Designing a minibinder for an EboA domain-containing protein

How can a small protein grip a surface that mixes greasy side chains, charges of both signs and exposed backbone? Nonpolar groups need covering, while polar groups that lose water need new partners. A site on the EboA domain-containing protein of Nonomuraea angiospora poses this problem for a 65-residue helical binder. All structures and binding effects here are model predictions, and experiments might show otherwise.

Target sequence: MKEPAREWLAQAVRQVEADPYAIHRLFAQAERRGGPGARRALLKALGGDHAVIRKLYERGDTGERLAILSALPELDLGPAAVDLVEDALRANDARLVAAALGPYGSAWLDD

Starting binder: SVDLERRAERLEREGVAGFKAFLEALIENGALPEEDYRGKSEEIIERLARRLRKIWREKAEAAAA

Here is the predicted structure of the unmutated complex.
């Protein structure tokens, strides 16, 4: 990762740690400014705030939604994000369906 | 949508075997990590197949209405 991107990401992580609502400003620019993995790092800094995570998903493009779904096992949410998994299972995009069938969905989707 | 109807029909026709084939196709095209599939017990696979069939059937029915 290039030095400016690493510095941006470190600052962005600190902002989210200090104020969870900062992620709404930072998440959309994370891939461009912080590089690959920046979205996951911001989500980990946010932690298990399911209301914020839901809003990020609702507003997100496909890449942002994939990042959220892939990070779910790390966020200590219990079953709180199952509705996001169910939404992804309804998608036509096979990547979203695959992410929904990952470890979080396998653990928490119920019959 | 036509794509959802095909997915629902395959699950209804082939059940768990069709779902496993779907997961294997996702692995082949790089969408699903192979370890995610290997980590799923048969019970988990069966449960996911039932849940997915319900979700896709409901969406296909809503789209047809």
């Amino acid at each position: 990762m290039k030095e400016p991107a690493r510095e941006w990401l470190a600052q962005a992580v600190r902002q989210v740690e200090a104020d969870p609502y900062a992620i709404h400003r930072l998440f959309a620019q994370a891939e461009r400014r912080g590089g690959p993995g920046a979205r996951r790092a911001l989500l980990k800094a946010l932690g298990g705030d399911h209301a914020v995570i839901r809003k990020l998903y609702e507003r997100g493009d496909t890449g942002e939604r994939l990042a959220i779904l892939s990070a779910l096992p790390e966020l200590d949410l219990g079953p709180a994000a199952v509705d996001l998994v169910e939404d992804a299972l309804r998608a036509n995009d096979a990547r979203l369906v695959a992410a929904a069938l990952g470890p979080y969905g396998s653990a928490w989707l119920d019959d | 949508s036509v794509d959802l109807e095909r997915r629902a029909e395959r699950l209804e026709r082939e059940g768990v075997a069709g779902f496993k084939a779907f997961l294997e196709a996702l692995i082949e095209n790089g969408a699903l990590p192979e370890e995610d599939y290997r980590g799923k017990s048969e019970e988990i696979i069966e449960r996911l197949a039932r849940r997915l069939r319900k979700i896709w059937r409901e969406k296909a029915e809503a789209a047809a209405a």

Below, residues numbered 86 and above belong to the target, and all lower numbers to the binder. Each mutant is made from, and compared with, the current lead, which at first is the starting binder.

1. Problem: How does p.Arg50Lys/p.Arg51Phe, in helix 4, compare with the start? Solution: It ranks lower and is dropped. Arg50 forms a salt bridge with Asp111, and Arg51 with Glu86. Lys50 keeps the charge but only grazes Asp111, while Phe51 lies against Leu89 and Arg90 in an altered binding pose. The new nonpolar contact apparently cannot make up for the lost ion pairs.

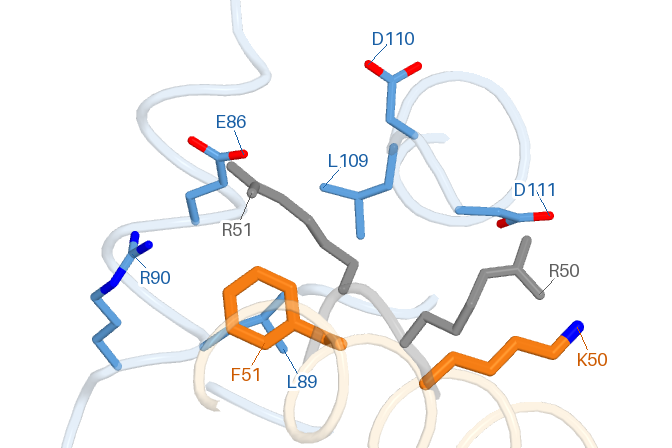
Substitutions p.Arg50Lys/p.Arg51Phe near Glu86, Arg90 and Asp111, with old side chains gray, new ones orange and target residues blue. Throughout, dashed lines are the polar contacts of just the one model drawn; the description keeps to bonds found in a majority of the models.

2. Problem: What comes of p.Ala31Phe/p.Trp56Tyr, in a loop and helix 4? Solution: The ranking is essentially unchanged, so the lead stays. Ala31 just brushes Ala94 and Ala98, whereas Phe31 rests against Ala94 and Arg95. Tyr56 preserves tryptophan's hydrogen bond to the Leu89 backbone, suggesting that either aromatic donor can serve. Leu52 gains contact with Leu101, but Arg7 loses its bond to the Asn92 backbone.

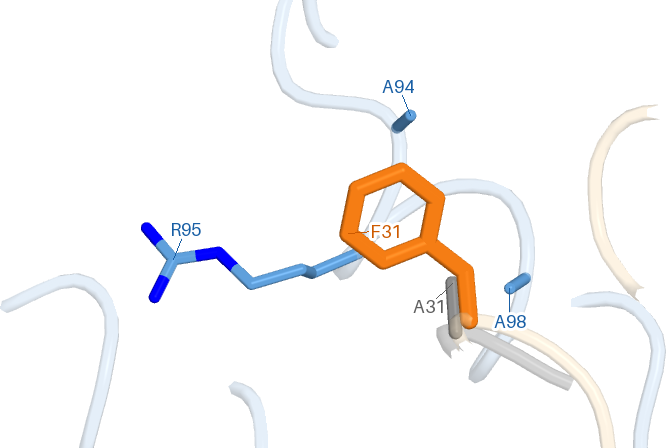
Substitution p.Ala31Phe beside Ala94, Arg95 and Ala98.

3. Problem: How does p.Leu48Arg/p.Arg51Gln, both in helix 4, fare? Solution: It is strongly disfavored by the calculation, which finds no reliable binding arrangement. In the lead, Leu48 nestles among Leu101, Ser106 and Leu109. Arginine would bring a charge into that largely nonpolar patch, and neutral Gln51 cannot form a salt bridge with Glu86. Either could be responsible.

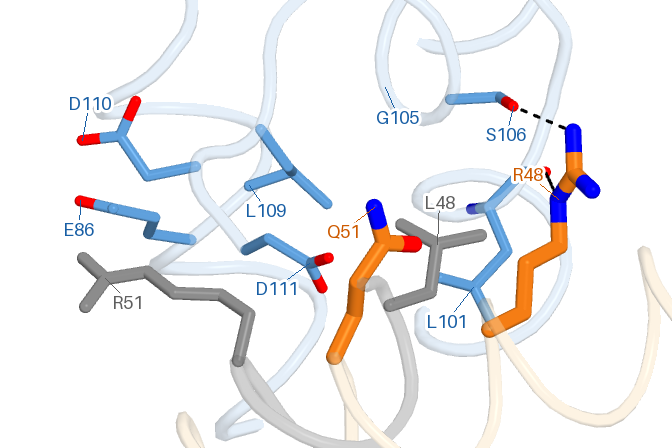
Substitutions p.Leu48Arg/p.Arg51Gln with Glu86, Leu101, Ser106 and Leu109.

4. Problem: What follows from p.Ser1Leu/p.Asp36Arg, at the N-terminus and in helix 3? Solution: The result is a large predicted loss, with the binder's placement uncertain. In the lead, Ser1 only skims Asn92, and Asp36 lies against Pro103. A long, positive side chain may fit poorly beside that proline, but these modest contacts do not explain so large an effect.

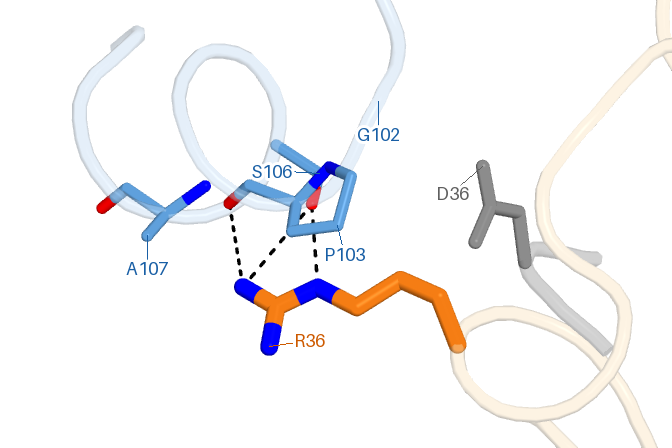
Substitution p.Asp36Arg near Gly102, Pro103 and Ser106.

5. Problem: Where does p.Leu32Met/p.Asp36Val, in a loop and helix 3, rank? Solution: It ranks higher and becomes the current lead. Leu32 hardly reaches Ala98, but the longer, flexible Met32 settles against Ala98 and Leu101. Val36 gives up aspartate's Pro103 contact and only grazes Leu101 and Gly102. Better nonpolar coverage and removal of a charge from a poorly solvated spot are both plausible causes. Other contacts shift too: Ala31 now meets Ala94, and Arg7 trades the backbone of Asn92 for that of Leu89.

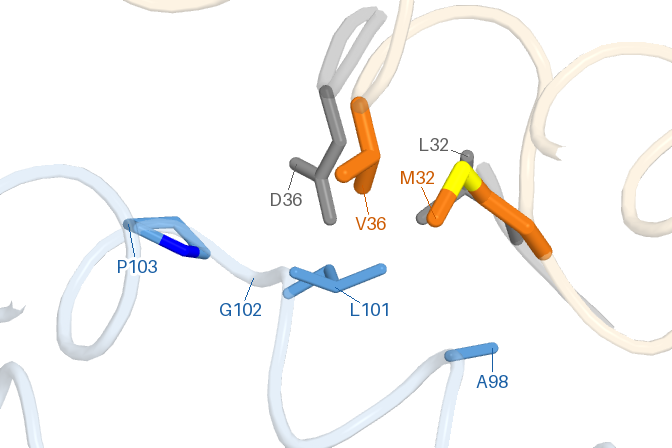
Substitutions p.Leu32Met/p.Asp36Val with Ala98, Leu101, Gly102 and Pro103.

6. Problem: What is the effect of p.Arg7Ser/p.Ala31Pro, in helix 1 and a loop? Solution: It is predicted to bind better, and both substitutions are carried forward. Ser7 abandons arginine's hydrogen bonds to the Leu89 and Ala91 backbone, while Leu4 now lies against Asn92, Asp93 and Ala94. Position 31 shifts from Ala94 and Arg95 to Arg95 and Ala98, and a like-charge approach between Lys59 and Arg90 disappears. The smaller serine may let helix 1 settle differently, and proline may stiffen the loop, but their effects cannot be separated.

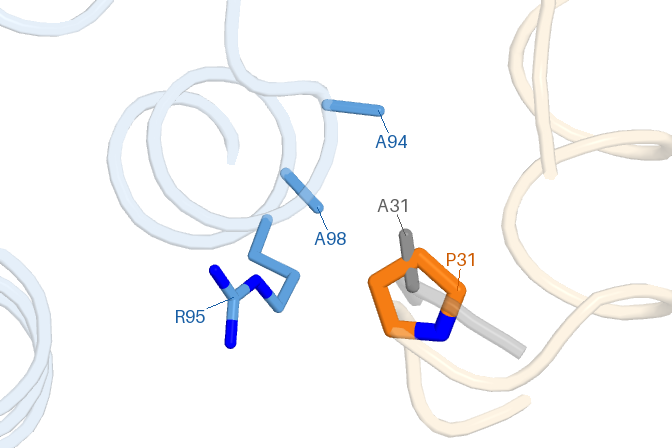
Substitution p.Ala31Pro beside Ala94, Arg95 and Ala98.

7. Problem: How does p.Leu26Val/p.Trp56Met, in helices 2 and 4, compare? Solution: It ranks far lower and yields no trustworthy complex. The shorter valine may not reach Ala98 as Leu26 does. Methionine, unlike tryptophan or tyrosine, has no side-chain donor for the Leu89 backbone. Both changes could also disturb the binder's own core.

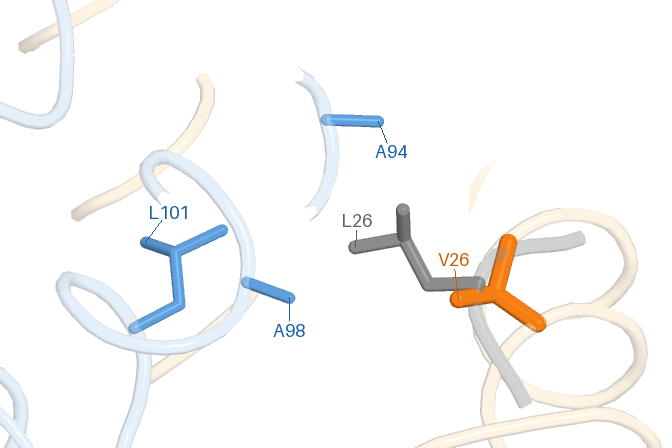
Substitution p.Leu26Val, overlaid on the lead's pose, near Ala94, Ala98 and Leu101.

8. Problem: What happens with p.Leu4Lys/p.Leu48Pro, in helices 1 and 4? Solution: The pair is computed to be highly unfavorable, and its docking is unresolved. Leu4 covers Asn92 through Ala94 and also Val97, where a charged lysine may be a poor substitute. Proline removes the leucine that meets Leu101 and Leu109, and, lacking a backbone NH, probably distorts helix 4.

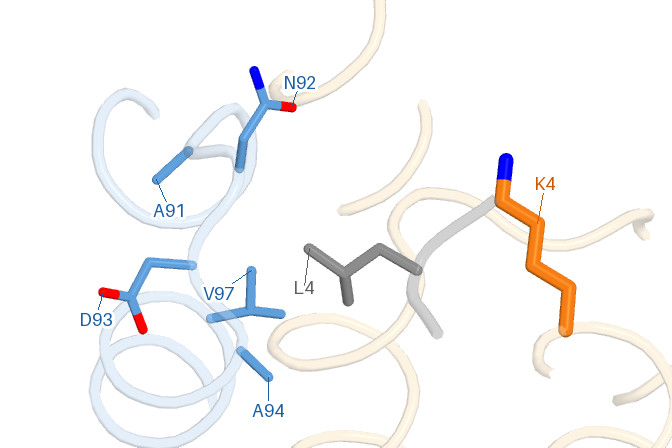
Substitution p.Leu4Lys, overlaid on the lead's pose, near Asn92, Asp93, Ala94 and Val97.

9. Problem: How does the calculation treat p.Ile44Tyr/p.Arg50Asn, in helix 4? Solution: This mutant is disfavored. Ile44 rests against Ser106, whereas Tyr44 hydrogen-bonds to its backbone and reaches Asp110. Asn50, however, loses the Asp111 salt bridge and makes no lasting contact. Around Leu101, Phe19's contact and Lys40's backbone bond give way to contacts from Phe22, Met32 and Tyr37. The missing ion pair may matter, as in mutant 1, though this reshuffling could too.

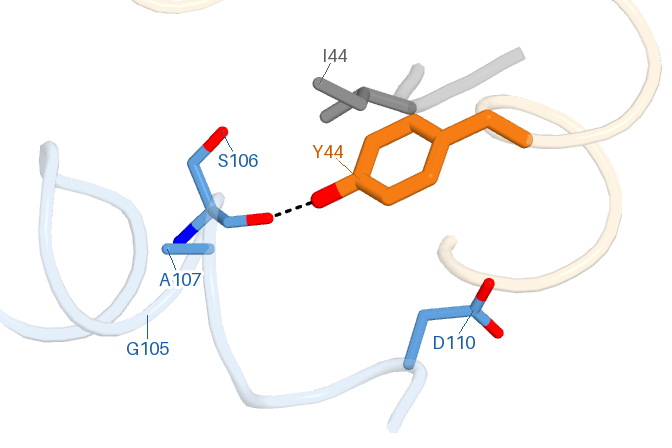
Substitution p.Ile44Tyr beside Gly105, Ser106 and Asp110.

10. Problem: What does p.Lys40Tyr/p.Ile55Met, in a loop and helix 4, do? Solution: A steep predicted loss follows, without a dependable model of the complex. Lys40 hydrogen-bonds to Ser106 and the Leu101 backbone, an arrangement that a rigid, neutral ring may not reproduce. Met55 also changes the shape that Ile55 presents to Glu86, Leu89 and Arg90, so the cause remains ambiguous.

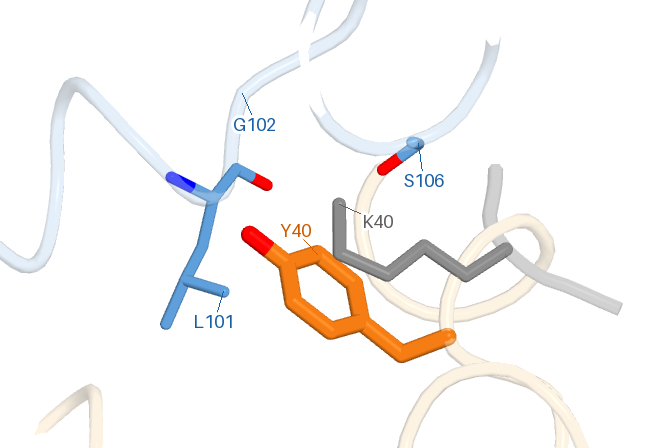
Substitution p.Lys40Tyr, overlaid on the lead's pose, near Leu101, Gly102 and Ser106.

11. Problem: Where does p.Leu26Glu/p.Pro31Phe, in helix 2 and the following loop, stand? Solution: It is predicted to bind much worse, and the model cannot place it with confidence. Glu26 puts a carboxylate where leucine covers Ala98, and Phe31 replaces the compact ring beside Arg95 and Ala98. Phenylalanine is tolerated in mutant 2, albeit on an earlier lead, so burying the charge is the likelier fault.

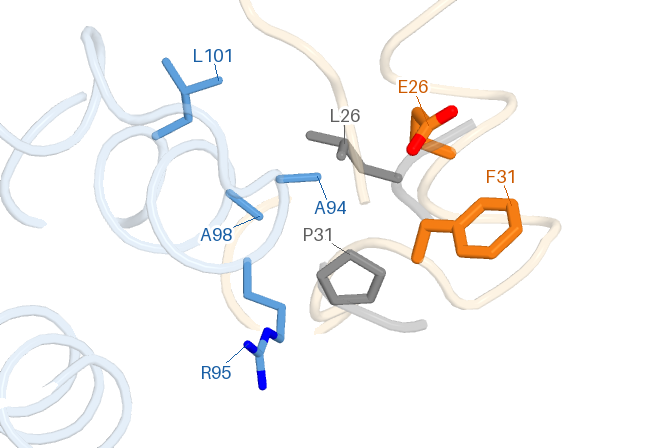
Substitutions p.Leu26Glu/p.Pro31Phe, overlaid on the lead's pose, near Arg95, Ala98 and Leu101.

12. Problem: How does p.Pro31Val/p.Ile55Asn, in the loop and helix 4, perform? Solution: It ranks about level with the lead, which is retained. Val31 keeps the Arg95 contact but not Ala98. Asn55 still lies against Leu89 and Arg90 and adds hydrogen bonds to Glu86 and Arg90, while Arg51 gains one to the Asp110 backbone. Position 55 borders both greasy and charged groups, which may explain why either chemistry fits.

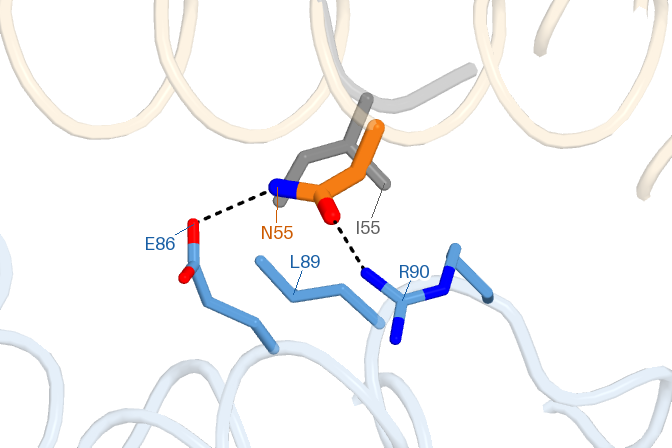
Substitution p.Ile55Asn beside Glu86, Leu89 and Arg90.

13. Problem: What results from p.Phe19Leu/p.Pro31Val, in helix 2 and the loop? Solution: The calculation shows no clear difference, and neither substitution is kept. Val31 again touches Arg95 without Ala98, and Arg51 again bonds to the Asp110 backbone. The smaller Leu19 loses phenylalanine's contact with Leu101, but Phe22 picks it up. Covering Leu101 may matter more than which residue does so.

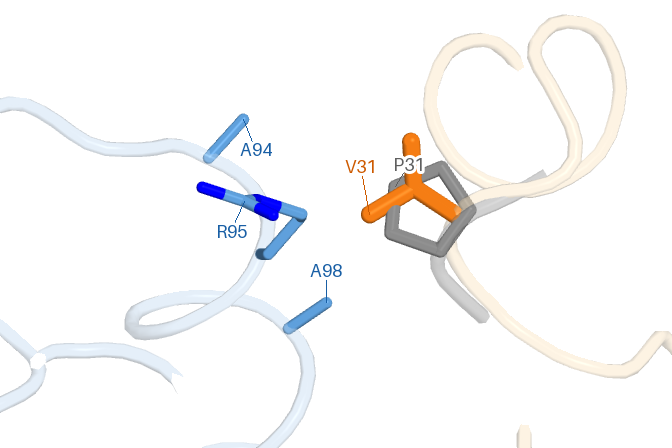
Substitution p.Pro31Val beside Ala94, Arg95 and Ala98.

14. Problem: How does p.Lys40Ser/p.Leu48Val, in a loop and helix 4, rank? Solution: It falls far below the lead, with no credible bound arrangement. Both side chains shrink. Serine is probably too short for lysine's bonds to Leu101 and Ser106, and valine may leave a gap against Leu101 and Leu109. Nonpolar character alone may not suffice at position 48, although no mutant tests it separately.

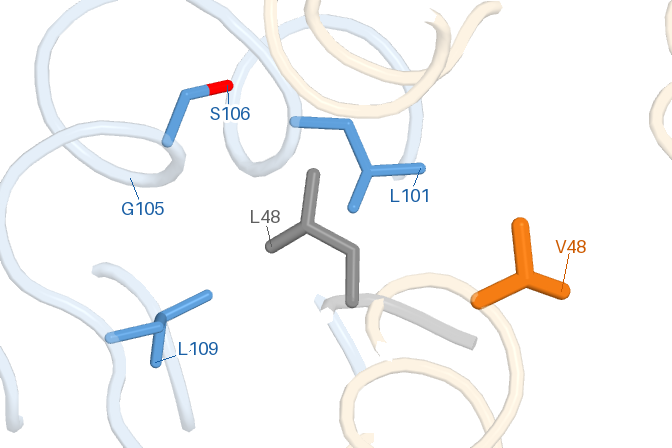
Substitution p.Leu48Val, overlaid on the lead's pose, near Leu101, Ser106 and Leu109.

15. Problem: What is computed for p.Phe19Ile/p.Arg47Met, in helices 2 and 4? Solution: The combination is strongly unfavorable, and its position on the target is uncertain. Arg47 hydrogen-bonds to the backbone of Ser106 and Leu109 and lies against Asp110. Methionine cannot donate those bonds. Since position 19 tolerates leucine, losing Arg47 is the stronger suspect, though branched isoleucine might fit poorly near Leu101.

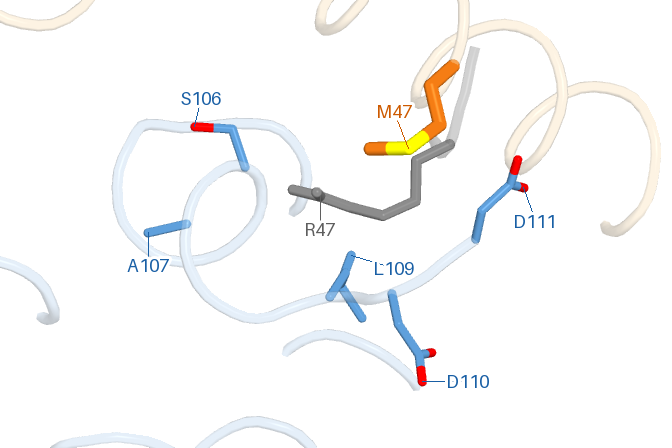
Substitution p.Arg47Met near Ser106, Leu109, Asp110 and Asp111.

16. Problem: How does p.Val2Ile/p.Arg51Trp, near the N-terminus and in helix 4, fare? Solution: It brings a large predicted loss. Val2 only brushes Ala94, and neither Ile2 nor Trp51 holds a stable contact. The Glu86 salt bridge disappears, as do the contacts of Arg47 with Asp110, Leu48 with Leu109 and Ile55 with Glu86. Together with mutants 1 and 3, this suggests that Arg51 helps seat helix 4.

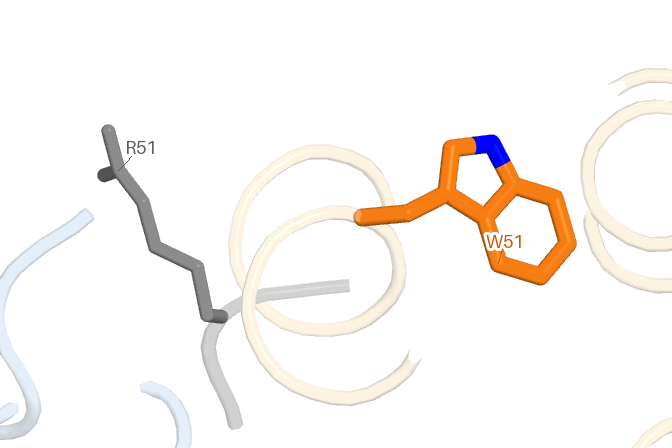
Substitution p.Arg51Trp, with the lead overlaid on the mutant's pose and no target residues drawn.

The best design overall is mutant 6, carrying p.Arg7Ser/p.Ala31Pro/p.Leu32Met/p.Asp36Val. It is predicted to bind far better than the start, and its interface is modelled with confidence.

Final binder: SVDLERSAERLEREGVAGFKAFLEALIENGPMPEEVYRGKSEEIIERLARRLRKIWREKAEAAAA

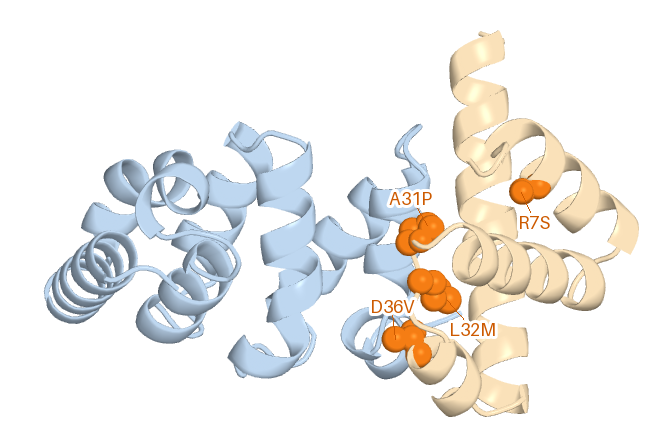
The final complex, with the target pale blue, the binder pale orange and side chains that differ from the start as orange spheres.

What does this target want from a binder? Because all substitutions come in pairs, individual assignments remain inferences. The predictions favor a nonpolar center: Leu48 against Leu101 and Leu109, Leu26 and Met32 over Ala98, Leu4 and Phe22 at Val97, and Leu52 on Leu89. Around it, they favor arginines at 50 and 51 for Asp111 and Glu86, and long or aromatic donors for the target's backbone: Lys40, Arg47, Lys59, and tryptophan or tyrosine at 56. Pro31 or valine, Ile55 or asparagine, and Phe19 or leucine appear roughly interchangeable, while Ser7 and Val36 need little or no target contact. The predictions argue against charging or shortening the central leucines, putting proline in helix 4, and trading the salt bridges or the donors at 40, 47 and 56 for side chains that cannot make the same bonds.